# Fitting a helical minibinder to an anti-sigma factor antagonist

This site on an anti-sigma factor antagonist from Chloroflexota mixes phenylalanine, leucine and isoleucine with charged and hydrogen-bonding groups. A binder must cover the nonpolar surface without stripping the polar groups of water and leaving them unpaired.

Target sequence: MEITVKELDHCDVISVNGRLERSTVAQLNQALEASNNRGRYNLILDLSQVEYMSSAGFRALLIAQQNNRRNQRGDLILAQAPEHISQALEITGFREFFRTFDDLSSAIEFAAQLGNAPPTDTPPPEEDRVV

Starting binder, 81 residues: SEEIKELIERLIKILEKQVEYYKKNPDKEGMEKFYYELLEIPVEIFDFYEDASEEEKEELKKFLSKMKELNRKVEELMKKQ

This is the structural model for those sequences.
Amino acid sequence: MEITVKELDHCDVISVNGRLERSTVAQLNQALEASNNRGRYNLILDLSQVEYMSSAGFRALLIAQQNNRRNQRGDLILAQAPEHISQALEITGFREFFRTFDDLSSAIEFAAQLGNAPPTDTPPPEEDRVV
Amino acid sequence: SEEIKELIERLIKILEKQVEYYKKNPDKEGMEKFYYELLEIPVEIFDFYEDASEEEKEELKKFLSKMKELNRKVEELMKKQ
Repeated sequence: MEITVKELDHCDVISVNGRLERSTVAQLNQALEASNNRGRYNLILDLSQVEYMSSAGFRALLIAQQNNRRNQRGDLILAQAPEHISQALEITGFREFFRTFDDLSSAIEFAAQLGNAPPTDTPPPEEDRVV
Repeated sequence: SEEIKELIERLIKILEKQVEYYKKNPDKEGMEKFYYELLEIPVEIFDFYEDASEEEKEELKKFLSKMKELNRKVEELMKKQ
């Protein structure tokens, strides 16, 4: 399993490639903790490259969501879940528990609204929408 | 599998009684712990669901739908605290 992290102004995008299961979930937990250790609590989990997720994977997401929401610090946001992961979220009832988005741009826009991203980090923009 | 179905139905009744208890006796810390305990049940079922027959999957979907309803009720009670 491979994990990459991209730090944006108001969130971290954590991309997972491979299987989220008992033998690999520790790598995800380490990446989540590393972001938290940098003071980042608005975390986007890009699921587009996830091949499989077991119950251990879902449990890790539940714990991470609780941790990142604690004291209104942020959230764990799910983006680009493949069909089989999206079906599992619906069956378990977790789709409503997590903030989920079909595309990364929408997730980033939502995370910007959660964070106090300084509006002065850019001049008044051309008001382009993130899609 | 009939014994498992009966255990699930009994578990649902116990959980419903616990929700009714918290309606009458609000306890923020207890309700929060209970809420997260409820979320563990779908996680524990999921791997079994993936291997189940189509007939068993239909029964498990009904059970998971009831669990979703209970989670929503507890969440609403927690908001009132």

The binder's second helix supplies most contacts, and its third adds the rest. All structures and binding outcomes here are computed predictions, not experimental findings. Each step alters the incumbent, the best design so far. Numbered residues belong to the binder unless assigned to the target.

## Step 1: isoleucine in place of both Glu32 and Val43

On the second helix, Glu32 makes no steady contact, while Val43 rests against target Ser55, Arg59 and Phe94. The variant is predicted to be a better binder and becomes the incumbent. Ile43 also reaches target Phe58 and Leu62, and Arg72 gains a salt bridge to target Glu96. Ile32 stays clear, so fuller packing at 43 is the likelier cause, though neither change is isolated.

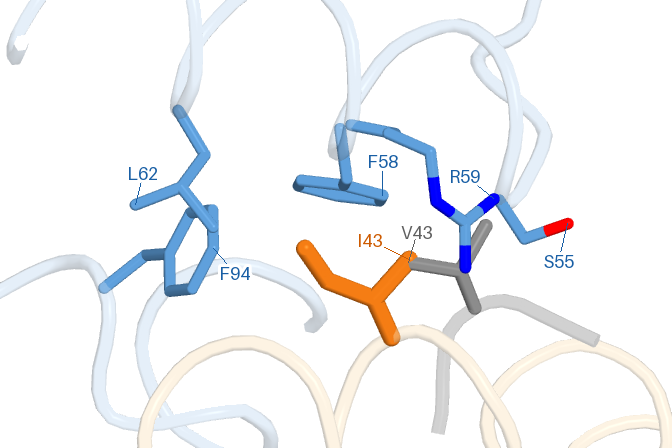
Isoleucine in place of Val43 by target Phe58, Leu62 and Phe94, with the old side chain gray, the new orange and the target blue. The close-ups each come from a single predicted structure, whose polar contacts are dashed; the text counts only contacts that most of the models share.

## Step 2: phenylalanine in place of Leu39, alanine in place of Pro42

Along the same helix, Leu39 meets target Leu62, Phe94 and Phe97, and Pro42 meets target Thr92. The pair strengthens predicted binding and is kept. Phe39 adds target Gly93, Ala42 only grazes target Thr92, and Glu50 hydrogen-bonds to target Tyr52, although Arg72 loses its salt bridge. Either the broader side chain or a more regular helix without proline could be responsible.

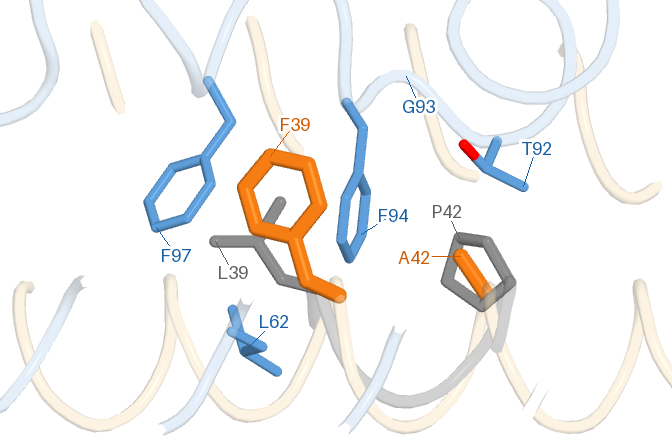
Phenylalanine in place of Leu39 and alanine in place of Pro42, by target Thr92, Phe94 and Phe97.

## Step 3: valine in place of Phe46, methionine in place of Lys61

Phe46 covers target Phe58, Ala88, Ile91 and Thr92, while Lys61, on the third helix, brushes target Ile91. Modelling suggests far poorer binding, and the incumbent stays. No reliable bound arrangement emerges. Valine may be too short to span the ring's patch, but its effect cannot be separated from the methionine's.

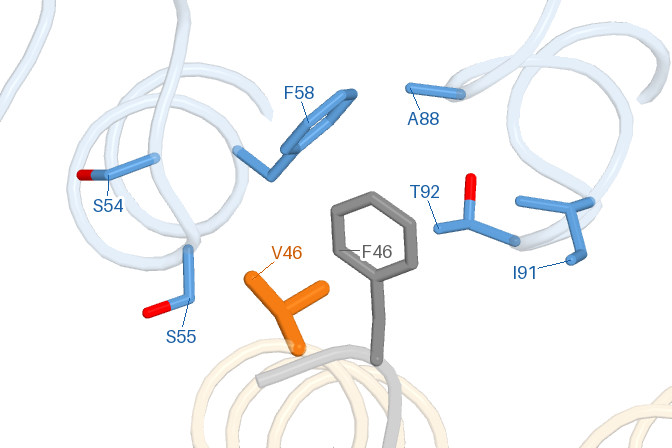
Valine in place of Phe46, overlaid on the earlier pose by target Phe58, Ala88 and Ile91.

## Step 4: phenylalanine in place of Tyr49

Tyr49, late in the second helix, leans on target Ile91. Against the incumbent, phenylalanine likely loses heavily on predicted binding and is dropped. The variant cannot be placed with confidence. Only a hydroxyl is removed, and the contacts do not explain its importance.

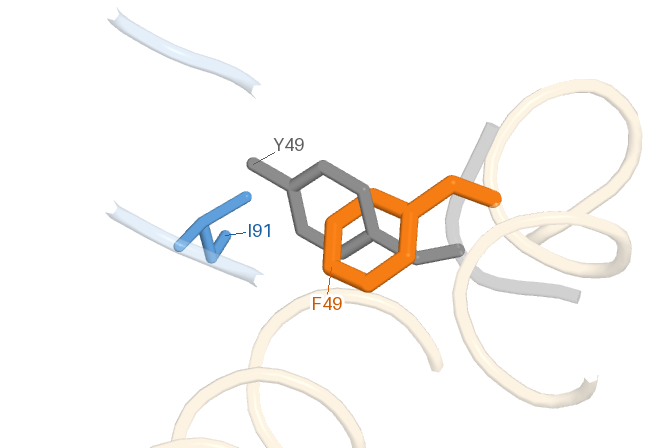
Phenylalanine in place of Tyr49, overlaid on the earlier pose by target Ile91.

## Step 5: leucine in place of both Phe39 and Glu75

Phe39 contacts target Leu62, Gly93, Phe94 and Phe97; Glu75, on the third helix, has no steady partner. The computed effect on binding is roughly neutral, so the incumbent stays. Leu39 gives up only target Gly93, and Leu75 grazes target Glu96. A ring at 39 appears dispensable, unless Leu75 compensates.

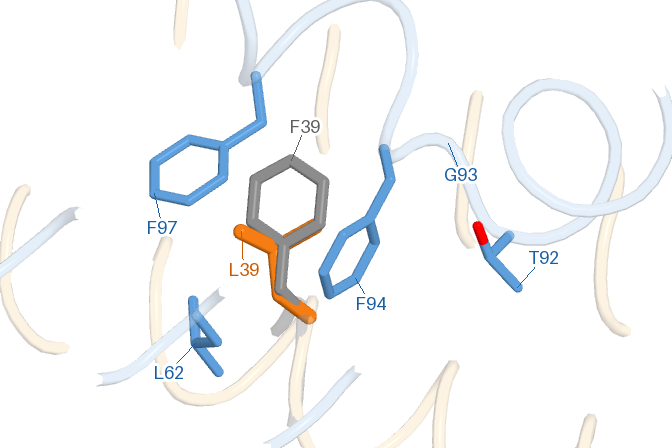
Leucine in place of Phe39, by target Leu62, Gly93, Phe94 and Phe97.

## Step 6: methionine in place of Phe39, asparagine in place of Glu75

Phe39 again starts on its four target neighbours, with Glu75 free. This variant is expected to bind far less tightly and is discarded. Met39 keeps all four and Asn75 finds none, but the binder shifts and Tyr49 leaves target Ile91. Flexible methionine may position the helix less firmly than phenylalanine or leucine, or asparagine may weaken the third helix.

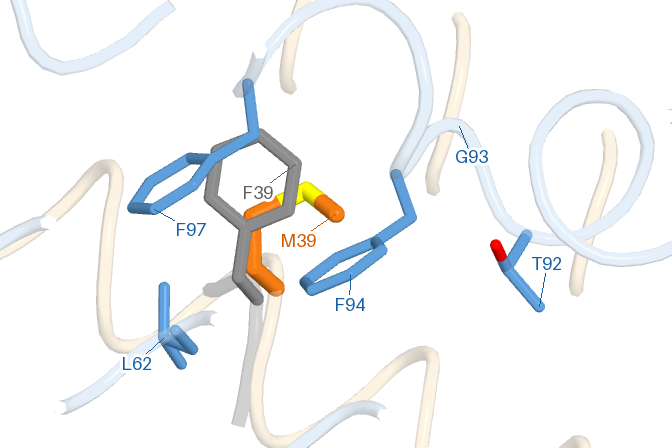
Methionine in place of Phe39, by target Leu62, Gly93, Phe94 and Phe97.

## Step 7: histidine in place of Tyr36, tryptophan in place of Phe39

Tyr36 lies against target Leu62, Gln66 and Phe97, sharing the two nonpolar partners with Phe39. The variant is predicted to be a far worse binder and is set aside. It has no dependable pose. Tryptophan may crowd the patch, or the smaller, more polar histidine may cover it poorly.

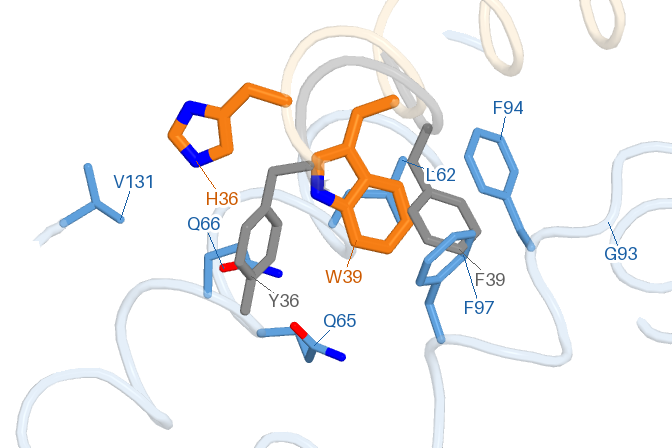
Histidine in place of Tyr36 and tryptophan in place of Phe39, by target Leu62, Gln66 and Phe97.

## Step 8: threonine in place of Phe46, histidine in place of Asp47

Phe46 spans the patch around target Ile91, and Asp47 hydrogen-bonds to target Ser55. The changes greatly weaken modelled binding and are not kept. Thr46 retains only target Ile91, His47 has no steady partner, and a shift draws Tyr35 and Tyr36 off target Phe97. Losing both a broad ring and a polar anchor plausibly lets the helix slide.

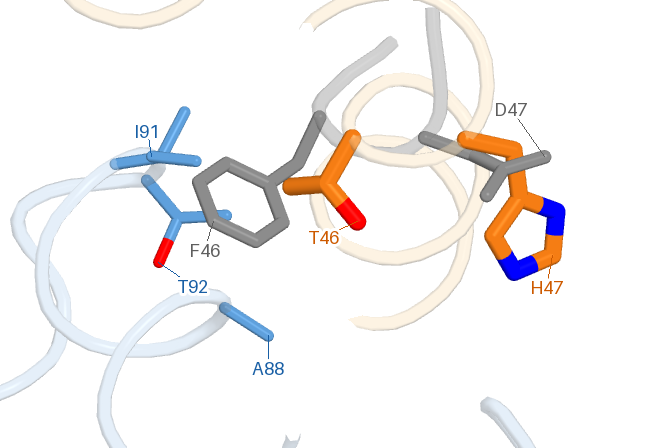
Threonine in place of Phe46 and histidine in place of Asp47, by target Ala88, Ile91 and Thr92, with the old binder overlaid on the new pose.

## Step 9: threonine in place of Tyr36, glutamine in place of Asp47

Tyr36 touches target Leu62, Gln66 and Phe97, while Asp47 holds target Ser55. Calculation suggests much poorer binding, and the incumbent stands. Thr36 keeps only target Leu62, Gln47 bonds instead to the backbone of target Met53, and Phe39 slips off target Gly93 and Phe97. Reduced coverage and a relocated hydrogen bond may both contribute to the displacement.

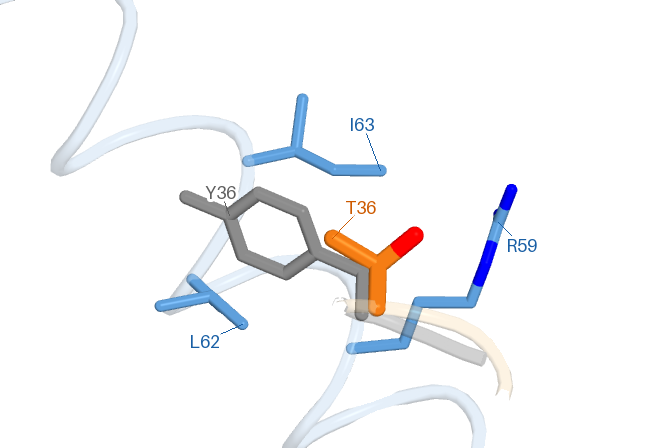
Threonine in place of Tyr36, by target Arg59, Leu62 and Ile63, with the old binder overlaid on the new pose.

## Step 10: histidine in place of Ile32, glutamine in place of Glu44

Ile32 makes no steady contact, whereas Glu44 forms a salt bridge with target Arg59. The pair likely loses by a wide margin on predicted binding and is dropped. No trustworthy complex results. Removing the charge opposite the arginine is a plausible cause, though His32 may contribute.

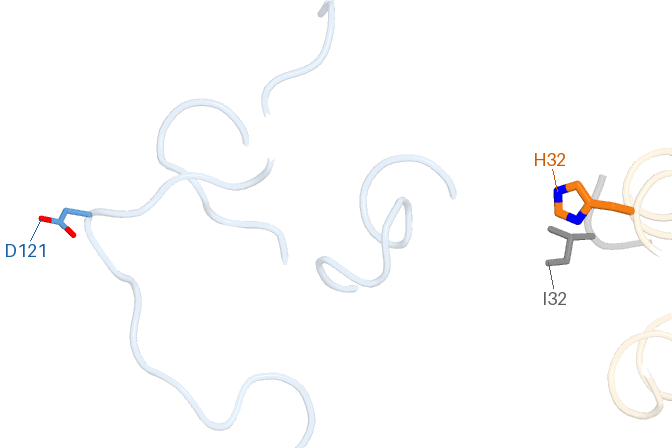
Histidine in place of Ile32, shown with target Asp121.

## Step 11: arginine in place of Ile43, isoleucine in place of Glu44

Ile43 nestles among target Ser55, Phe58, Arg59, Leu62 and Phe94, and Glu44 pairs with that arginine. The computed effect is a large reduction in binding, so neither change survives. The pose is unresolved. A positive charge probably suits this largely nonpolar spot poorly, especially beside an arginine deprived of its partner.

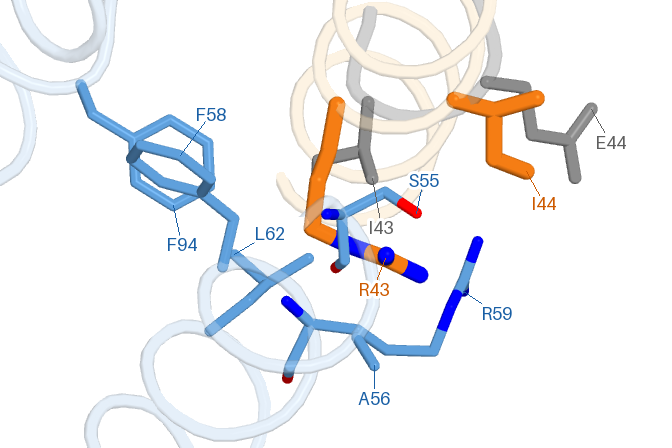
Arginine in place of Ile43 and isoleucine in place of Glu44, overlaid on the earlier pose by target Phe58, Arg59 and Phe94.

## Step 12: isoleucine in place of Tyr35

Tyr35, early in the second helix, rests on target Phe97. The variant is expected to bind more tightly and becomes the incumbent. Ile35 keeps that contact, while Phe46 loses target Phe58 and Glu50 its bond to target Tyr52. A compact nonpolar group seems sufficient here, but the contacts do not explain the gain.

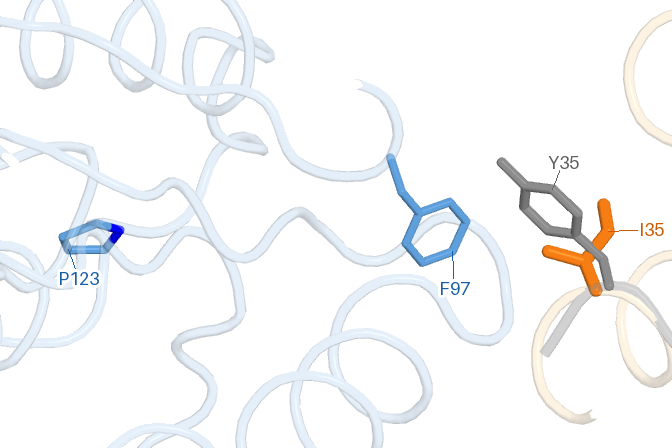
Isoleucine in place of Tyr35, by target Phe97 and Pro123.

## Step 13: glutamine in place of Asn71, isoleucine in place of Glu75

On the third helix, Asn71 lacks a steady partner and Glu75 now grazes target Phe97. The variant is predicted to be a better binder, and both changes carry forward. Gln71 hydrogen-bonds to the backbone of target Thr92, while Ile75 brushes target Phe97 and Val130. Glutamine's extra methylene probably supplies the reach, though isoleucine may also help.

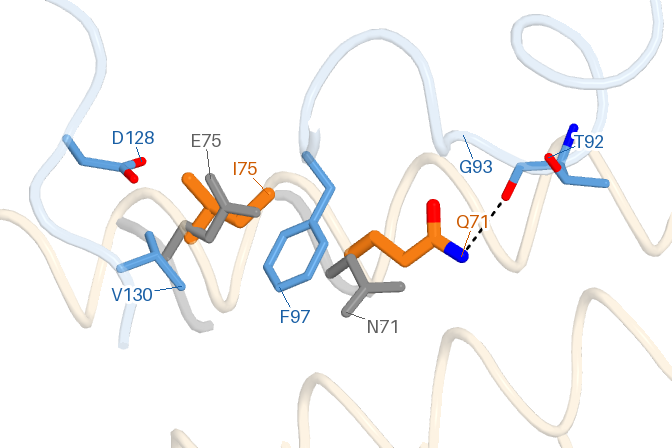
Glutamine in place of Asn71 and isoleucine in place of Glu75, by target Thr92, Phe97 and Val130.

## Step 14: serine in place of Tyr36, histidine in place of Lys79

Tyr36 still covers target Leu62, Gln66 and Phe97; Lys79, near the binder's end, just reaches target Glu126. The changes sharply weaken predicted binding and are discarded. The binder shifts, with Ser36 scarcely meeting target Leu62 and His79 unengaged. Loss of the tyrosine's broad surface is the likelier cause, consistent with steps 7 and 9.

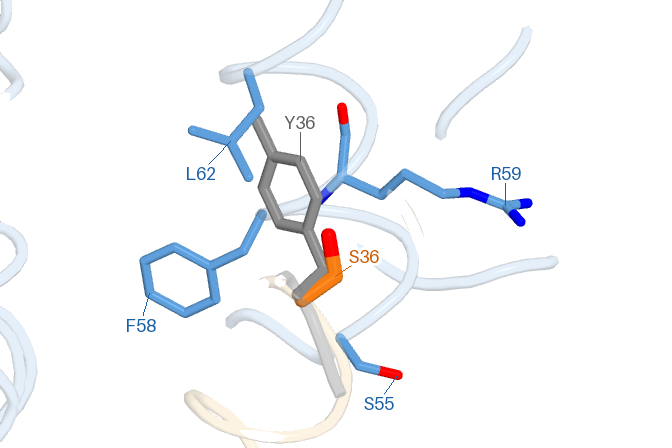
Serine in place of Tyr36, by target Arg59 and Leu62, with the old binder overlaid on the new pose.

## Step 15: glutamine in place of Glu40

Glu40, midway along the second helix, lies against target Leu62. Modelling suggests essentially unchanged binding, and the incumbent stays. Gln40 makes the same contact, which presumably needs no charge.

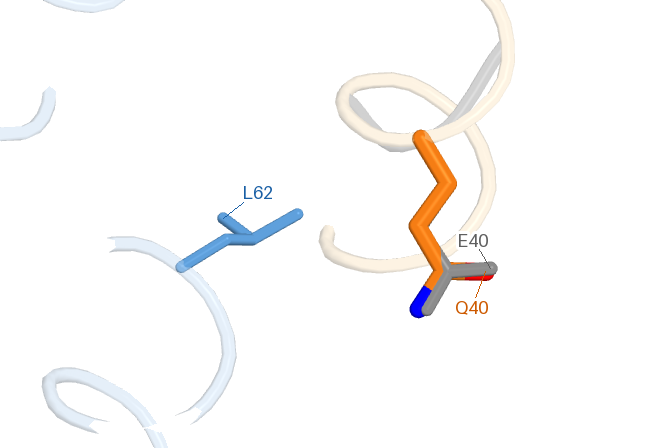
Glutamine in place of Glu40, by target Leu62.

## Step 16: lysine in place of Arg72, isoleucine in place of Met78

On the third helix, Arg72 again forms a salt bridge with target Glu96, and Met78 meets target Val130. The pair likely ties on predicted binding and is not adopted. Lys72 touches the glutamate without bridging, and Ile78 skims target Val130 and Val131. The salt bridge appears to contribute little.

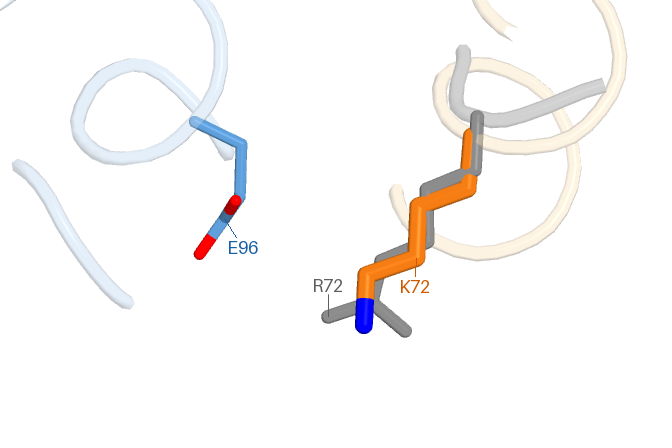
Lysine in place of Arg72, by target Glu96.

## Step 17: leucine in place of Ala42

Ala42 makes glancing contact with target Thr92. The computed effect on binding is a large reduction, so alanine stays. Leu42 gains no contact, while Lys61 leaves target Ile91 and Gln71 loses its bond to target Thr92. The extra bulk may disturb the seating of the third helix.

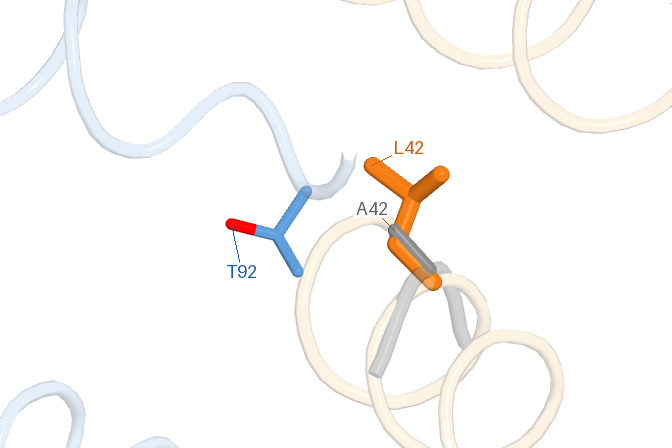
Leucine in place of Ala42, by target Thr92.

## Step 18: glutamate in place of Ile43, tryptophan in place of Met78

Ile43 sits against target Ser55, Phe58, Arg59 and Phe94, and Met78 against target Val130. The variant is expected to bind far less tightly and is dropped. No convincing pose is found. As in step 11, burying a charge at 43 is probably costly, although tryptophan may add to the penalty.

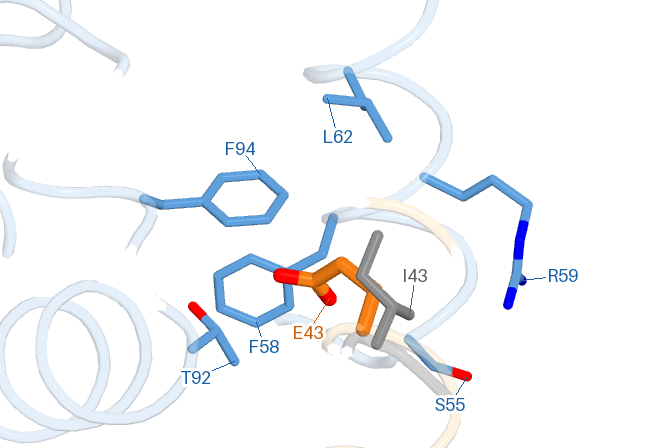
Glutamate in place of Ile43, overlaid on the earlier pose by target Phe58, Arg59 and Phe94.

## What this target wants from a binder

The best design is the incumbent from step 13, carrying Ile32, Ile35, Phe39, Ala42, Ile43, Gln71 and Ile75. It is predicted to bind far better than the start, with a confidently modelled interface.

Final sequence: SEEIKELIERLIKILEKQVEYYKKNPDKEGMIKFIYELFEIAIEIFDFYEDASEEEKEELKKFLSKMKELQRKVIELMKKQ

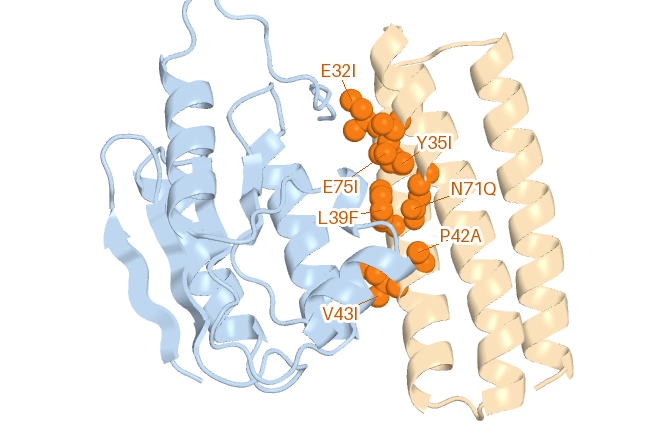
The final complex, with the target pale blue, the binder pale orange and side chains that differ from the start as orange spheres.

The predictions favor a nonpolar stripe along the second helix: isoleucine at 35, tyrosine at 36, and phenylalanine or perhaps leucine at 39, all around target Phe97; isoleucine at 43 against target Phe58 and Phe94; and Phe46 and Tyr49 over target Ile91. Polar partners flank it, with Glu44 facing target Arg59, Asp47 bonding to target Ser55, and Gln71 reaching the backbone of target Thr92. Positions 40 and 72 accept conservative changes.

The predictions disfavor leucine's bulk at 42 and removal of the Tyr49 hydroxyl. On the less certain evidence of paired changes, they also disfavor charge at 43, smaller side chains at 36 and 46, methionine or tryptophan at 39, and loss of the carboxylates at 44 and 47.